Designing a minibinder against an archaeal DUF1805 domain-containing protein

Our target is a DUF1805 domain-containing protein from Archaea, with this sequence: MVFIEQIKLKGGIALGLKFEMQHASLIVVKAERGFVMCGYLDISTAEKLGDVAVRVSGVNTFEDVLTAEVKSITPQAKELGITLGMRAKDALELMF

Our starting binder has this sequence: SESFFREFLNEMRDMFSEVFREVFSSSDPEVKDEFESLMSEFESAVSSVTDEEDAFRIAFRFTIRFLDVVESILSSESRRRR

The two are predicted to dock like this:
């Protein structure tokens, strides 16, 4: 089952996608310059590609993502001022 | 397991196409060309998938690219002036 949603934030509109699989979900919230990814995926690929990316865990809804703590970041995300433990909503605001 | 990979990728393709049809039916021709190019590249990547890890990475990467196209469409609509 697939869900796509616009998420209005202070800096702009982010796009959320949730793809439900049998025992796991792919969930992403993408802003203009980067994105938040779920803990299902290894952030090392995003790092190799030079993405502005952060990873969260324990999330099932777009609201869960916005309130979750950042667990991993890519170097490019760090350059924008994003830090571990930051709320993903705040990290997304730095990606507009 | 091959059946699972193919079903997963097919659902993504169908979802991308459905969103494009419903939201961007009157899109700028350049954005339409960009979407069609993306879908062609997606099909090519799917044809060379060999395992579950590659399939999921392809799916995730193309999701990001698809959302980039969606953002481009929404921006071009707001920049249009008359």

All the structures and binding effects we discuss are computed predictions, not measurements.

We begin with Glu11Leu/Arg61Lys/Leu67Ala/Asp68Asn. When we assess this mutant against the target, it is predicted to bind less strongly than the starting design. One change lies in the binder's first helix and three in its third. Neither design settles into a reliable position on the target, so we have no contacts to explain the difference. We keep the starting sequence.

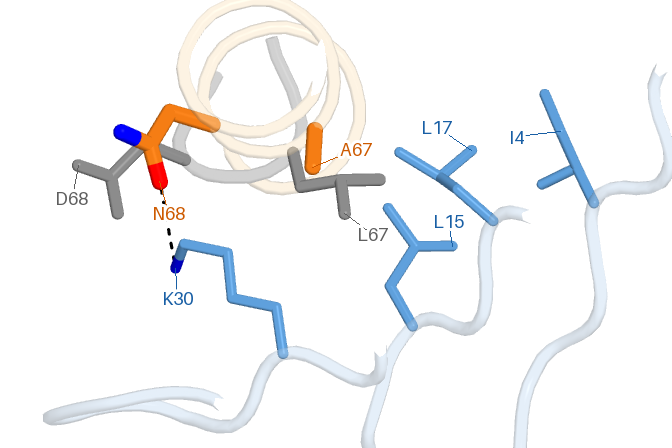
Leu67Ala/Asp68Asn near target Ile4, Leu15, Leu17 and Lys30, with old side chains in gray, new ones in orange and target residues in blue. In every panel, a dashed line is a polar contact in that particular model; a bond that most other predictions lack is treated as absent in the text.

The complex formed with the binder bearing Phe60Ile is likely tighter than with the starting design. A defined binding mode now emerges. Ile60, in the binder's third helix, rests against target Phe35 and Leu41, and against Thr45, Ala46 and Leu49 on a target helix. This patch is largely hydrophobic, and we can infer that a compact, branched side chain fits it better than an aromatic ring. We carry Ile60 forward.

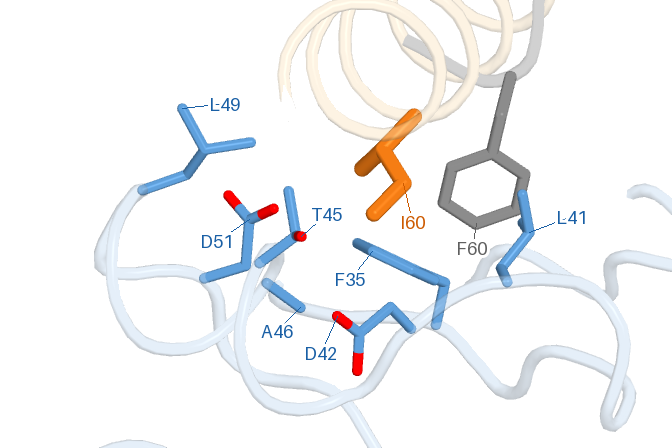
Phe60Ile among target Phe35, Leu41, Thr45, Ala46 and Leu49.

Binding-wise, the Leu67Phe mutant is predicted to be impaired relative to the best design so far. Leu67, further along the same binder helix, lies on the target's strands at Leu15, Leu17 and Lys30. With phenylalanine there, the binder can no longer be placed with confidence. The larger ring may be hard to accommodate among its present neighbors, and we keep leucine.

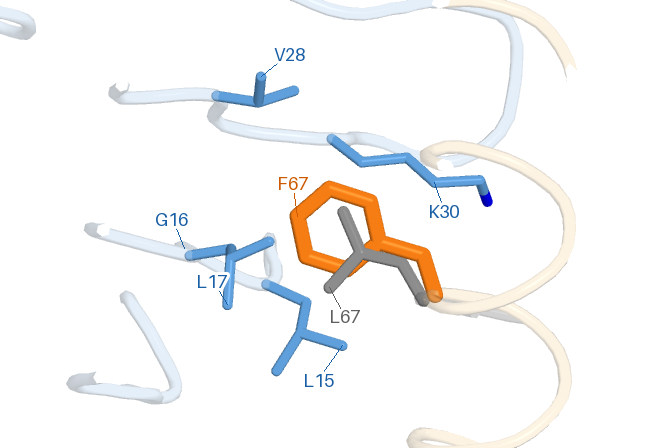
Leu67Phe beside target Leu15, Gly16, Leu17, Val28 and Lys30.

The Val70Tyr mutant is expected to bind about as well as the best design so far. One helical turn on, binder Val70 touches target Leu15, and tyrosine reaches Ile4 as well. There is evidently room for a bigger side chain, but the added contact brings no clear benefit, so valine stays.

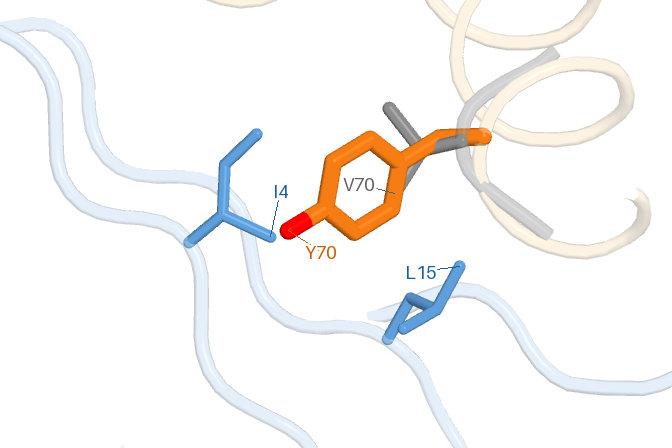
Val70Tyr next to target Ile4 and Leu15.

Bearing Ser3Gly, the binder is predicted to hold the target with essentially unchanged strength. This position is in a loop at the binder's N-terminus, and neither residue makes lasting contact with the target. Binder Ile60 loses touch with target Phe35, apparently at little cost. We retain serine.

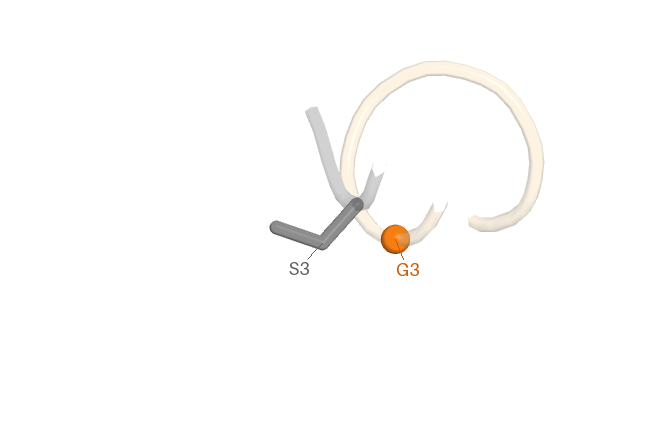
Ser3Gly, with no target residue close enough to be drawn.

When we assess Phe56Gln, the mutant is predicted to bind more strongly than the best design so far. Phe56, in the binder's third helix, leans only on target Asp42, a poor partner for a nonpolar ring. Glutamine hydrogen-bonds to the backbone of target Tyr40 and Asp42 while packing against Leu41, Asp42 and Thr45. Its amide probably suits the exposed backbone groups of this target loop. We adopt Gln56.

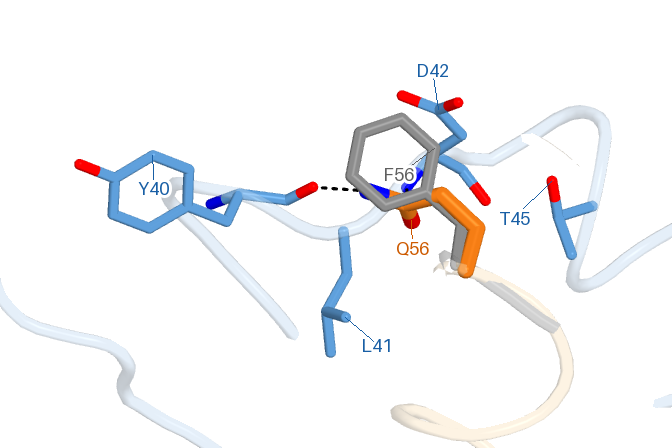
Phe56Gln beside target Tyr40, Leu41, Asp42 and Thr45.

With Glu7Trp/Glu18Arg/Ile60Met/Ile64Ala, the complex is likely far looser than with the best design so far, and no dependable binding mode remains. In the binder's first helix, Glu7 has no stable target contact and Glu18 just grazes target Met1 and Val2. In its third, Ile60 fills the hydrophobic patch and Ile64 rests on target Lys30 and Phe35. Disturbing both isoleucines is a plausible cause, but we cannot separate the four changes. We take none forward.

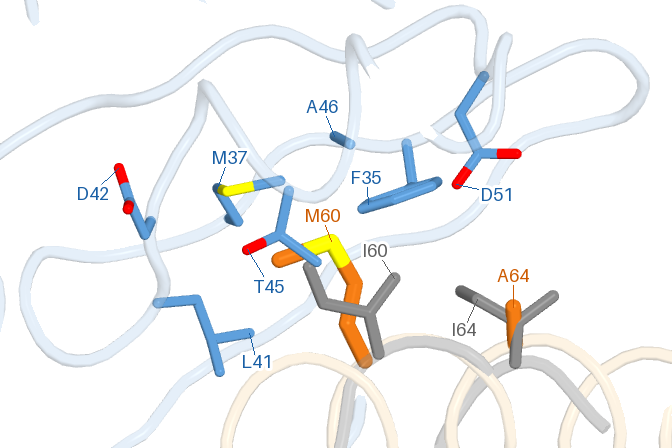
Ile60Met/Ile64Ala near target Phe35, Leu41, Thr45 and Ala46.

In terms of binding, the Leu74Phe mutant is predicted to be about unchanged. Leu74, toward the end of the binder's third helix, touches target Gln6, and phenylalanine adds target Leu15. As at binder position 70, an aromatic ring extends the contact without a clear gain. The best design so far keeps its leucine.

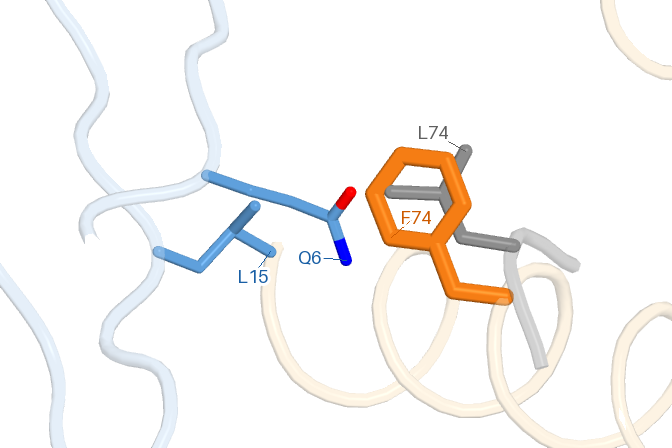
Leu74Phe next to target Gln6 and Leu15.

The Gln56Leu mutant is expected to be a weaker binder than the best design so far. Leucine cannot make glutamine's hydrogen bonds to the target backbone, and it only brushes Tyr40, Asp42 and Thr45. Binder Ile60 also loses target Ala46. Two nonpolar residues have now fared worse than glutamine here, which suggests that the hydrogen bonds matter. Gln56 stays.

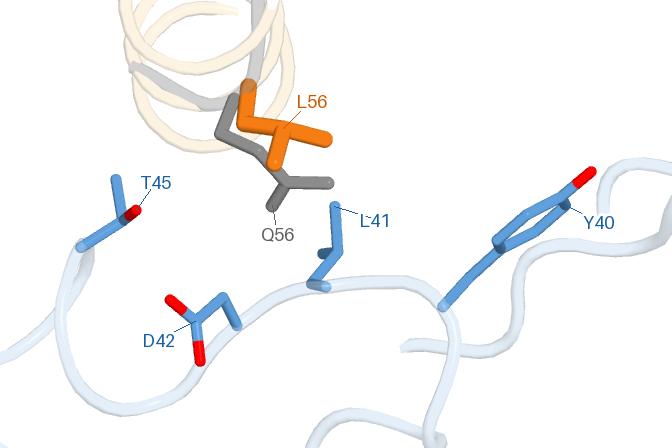
Gln56Leu beside target Tyr40, Leu41, Asp42 and Thr45.

Bearing Met15Arg, the binder is predicted to bind the target more strongly. Here in the binder's first helix, methionine and arginine both lie against target Val2 and Phe19. The contact changes are elsewhere: binder Phe4 and Phe8 gain target Ala24, Phe8 also gains target Phe19, and binder Val19 loses target Ile4. Perhaps arginine's long stem preserves the packing while its charged tip favors a slightly different seating of the helix. We carry Arg15 forward.

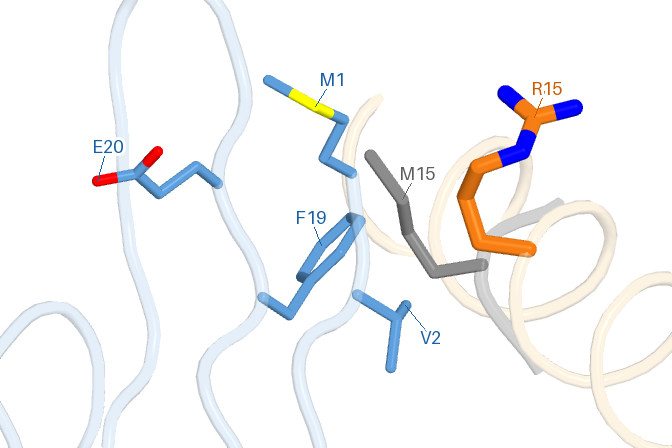
Met15Arg near target Met1, Val2, Phe19 and Glu20.

Assessed against the target, the Ile64Met mutant is predicted to bind less strongly than the best design so far. Methionine keeps isoleucine's contacts with target Lys30 and Phe35 and adds Val28. However, binder Glu71 loses its salt bridge to target Lys30, and binder Phe16 and Phe66 lose target Val2 and Leu17, respectively. The longer, more flexible side chain may unsettle the surrounding fit. We keep Ile64.

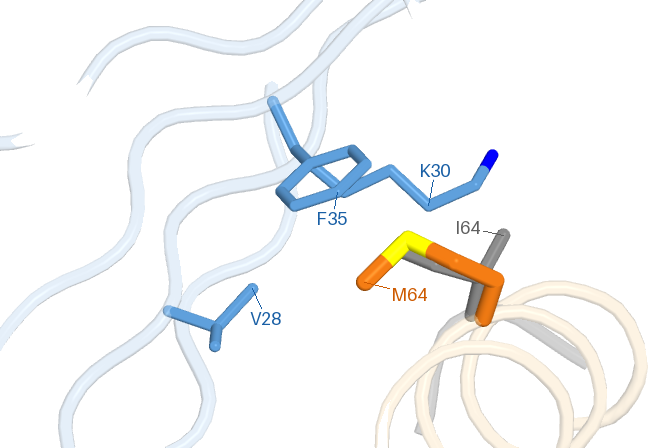
Ile64Met among target Val28, Lys30 and Phe35.

The complex formed with Phe16Val is likely looser than with the best design so far. Phe16, in the binder's first helix, spans target Val2 and Leu17, whereas valine touches only Phe19. Binder Ile60 picks up target Phe35, but binder Phe8 loses target Phe19, Ala24 and Tyr40. The large ring may help position the whole helix against the target's strands, and we retain it.

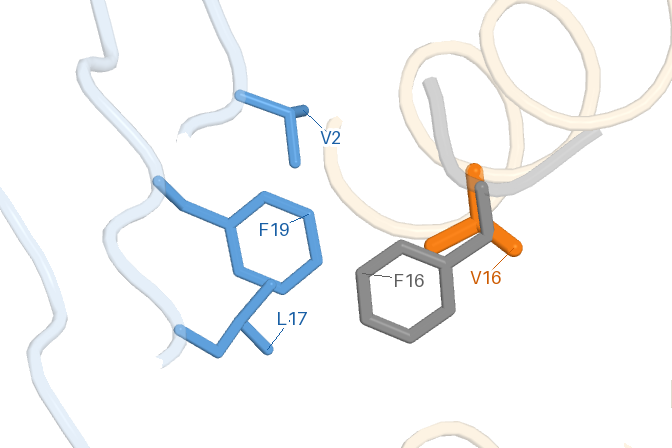
Phe16Val near target Val2, Leu17 and Phe19.

For Met12Arg, predicted binding is impaired. Binder Met12, one turn earlier, sits against target Phe19, and arginine finds no lasting partner. Binder Ile60 again picks up target Phe35, while binder Phe8 loses target Met21, Ala24 and Tyr40. So the swap that helps at binder position 15 hurts here, probably because this position points into a hydrophobic area that accommodates a charge poorly. Met12 stays.

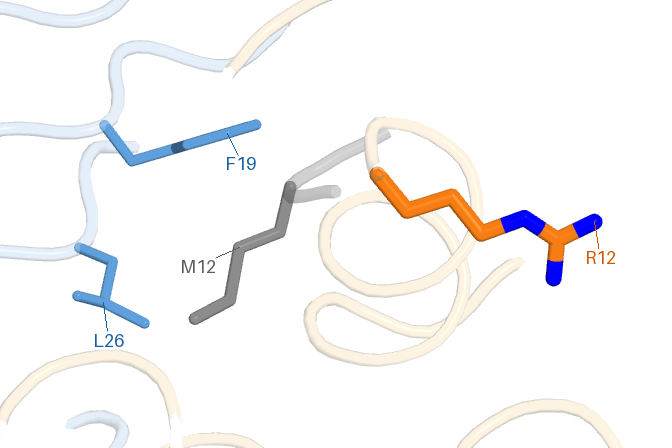
Met12Arg near target Phe19 and Leu26.

The Glu11Pro/Arg15Ile/Leu67Ala/Val70Arg mutant is expected to be a much weaker binder than the best design so far. It has no trustworthy placement on the target. All four original residues make contact: binder Glu11 and Arg15 share target Phe19, and binder Leu67 and Val70 share target Leu15. Proline can disrupt the first helix, while alanine removes packing from the third and arginine puts a charge beside hydrophobic residues. Any of these could contribute, and we discard the set.

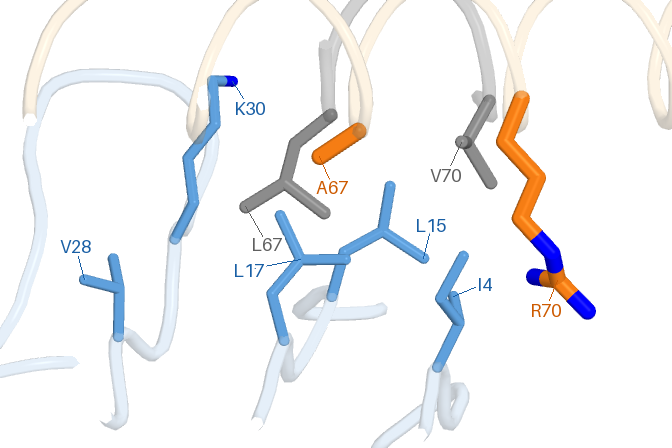
Leu67Ala/Val70Arg near target Ile4, Leu15, Leu17, Val28 and Lys30.

Bearing Phe5Pro/Arg61Gln/Leu67Phe/Leu74Tyr, the binder is predicted to bind the target less strongly. Yet binder Phe67 adds target Gly16 and Val28 to leucine's contacts, and Tyr74 reaches target Leu15 as well as Gln6. Against that, binder Gln61 keeps target Leu49 but gives up arginine's salt bridge to Asp51, and Pro5 loses a faint contact with target Tyr40.

The binder's first helix also trades partners. Its Glu11 and Arg15 gain backbone hydrogen bonds to target Gln22 and Glu20, and its Met12 gains target Leu26, while its Phe4 and Phe8 lose target Ala24 and Phe8 loses Phe19. The missing salt bridge or the helical proline may outweigh the gains, though neither is tested alone. We leave these changes behind.

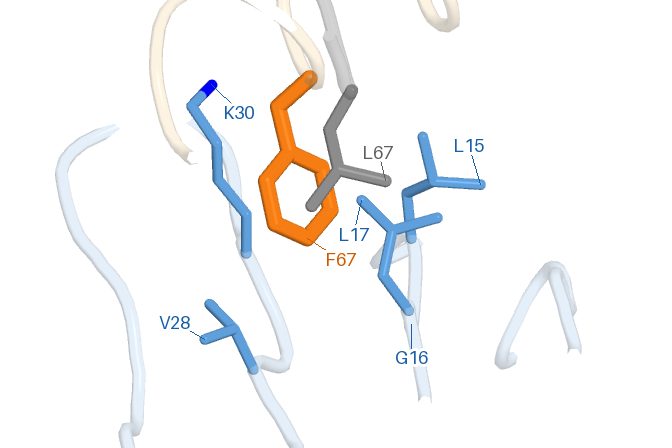
Leu67Phe beside target Leu15, Gly16, Leu17, Val28 and Lys30.

When we assess Phe66Leu/Leu67Phe/Val70Leu/Leu74Phe, the mutant is predicted to bind more strongly than the best design so far. All four changes lie where the binder's third helix meets the target's strands. Binder Leu66 keeps target Leu17 but releases Ile4, and Phe67 adds target Val28 to Leu15, Leu17 and Lys30. Binder Leu70 only skims target Ile4, Leu15 and Leu17, while Phe74 touches Gln6 and Leu15. In the first helix, binder Glu11, Met12 and Phe16 gain target Gln22, Leu26 and Phe19, respectively, while Phe4 and Phe8 again lose their Ala24 contacts and Phe8 loses Phe19.

Remember that, in earlier backgrounds, Leu67Phe alone is unfavorable and Leu74Phe alone is neutral. Shrinking binder residue 66 may help the ring at 67 settle, but the credit belongs to the combination. We keep all four.

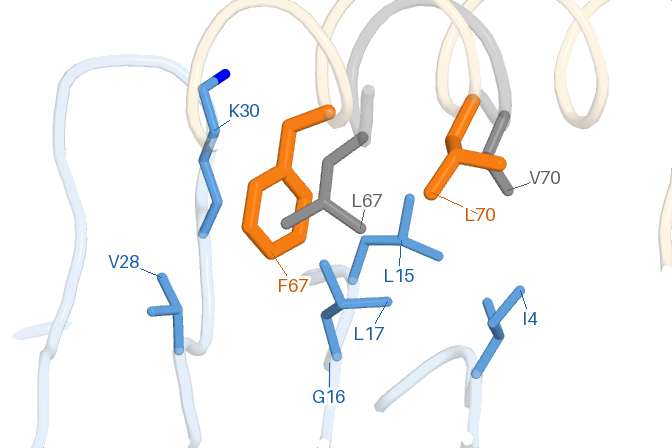
Leu67Phe/Val70Leu near target Ile4, Leu15, Leu17, Val28 and Lys30.

That makes our overall best design Met15Arg/Phe56Gln/Phe60Ile/Phe66Leu/Leu67Phe/Val70Leu/Leu74Phe. It is predicted to bind far better than the start, with a confidently modelled interface, and this is its sequence: SESFFREFLNEMRDRFSEVFREVFSSSDPEVKDEFESLMSEFESAVSSVTDEEDAQRIAIRFTIRLFDVLESIFSSESRRRR

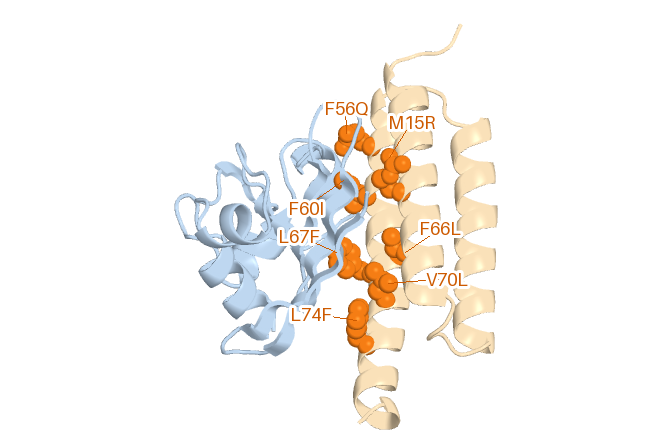
The whole final complex, with the target in pale blue, the binder in pale orange and side chains that differ from the start as orange spheres.

So what does this target want? The predictions favor two helices laid across a largely hydrophobic surface. On the binder's third helix, they favor branched isoleucines at 60 and 64, the first against target Leu41, Thr45, Ala46 and Leu49, the second against Lys30 and Phe35. Binder position 56 wants a polar side chain, here glutamine, that can hydrogen-bond to the backbone of target Tyr40 and Asp42. Binder positions 66, 67, 70 and 74 are best treated as one nonpolar group around target Leu15 and Leu17. Binder Glu53 and Glu71 add salt bridges to target Lys48 and Lys30.

On the binder's first helix, the predictions favor hydrophobic Met12 and Phe16 alongside Phe8, together covering target Phe19, Met21, Leu26 and Tyr40, with arginine at 15 against target Val2 and Phe19. They disfavor a charge at binder position 12, a small residue at 16, a nonpolar one at 56, and phenylalanine at 60 or methionine at 64. Helical prolines and alanines at packing positions also look risky, though we see them only in combinations. And they give us little reason to add bulk merely to touch more of the target, since an extra contact can come with unchanged or weaker predicted binding.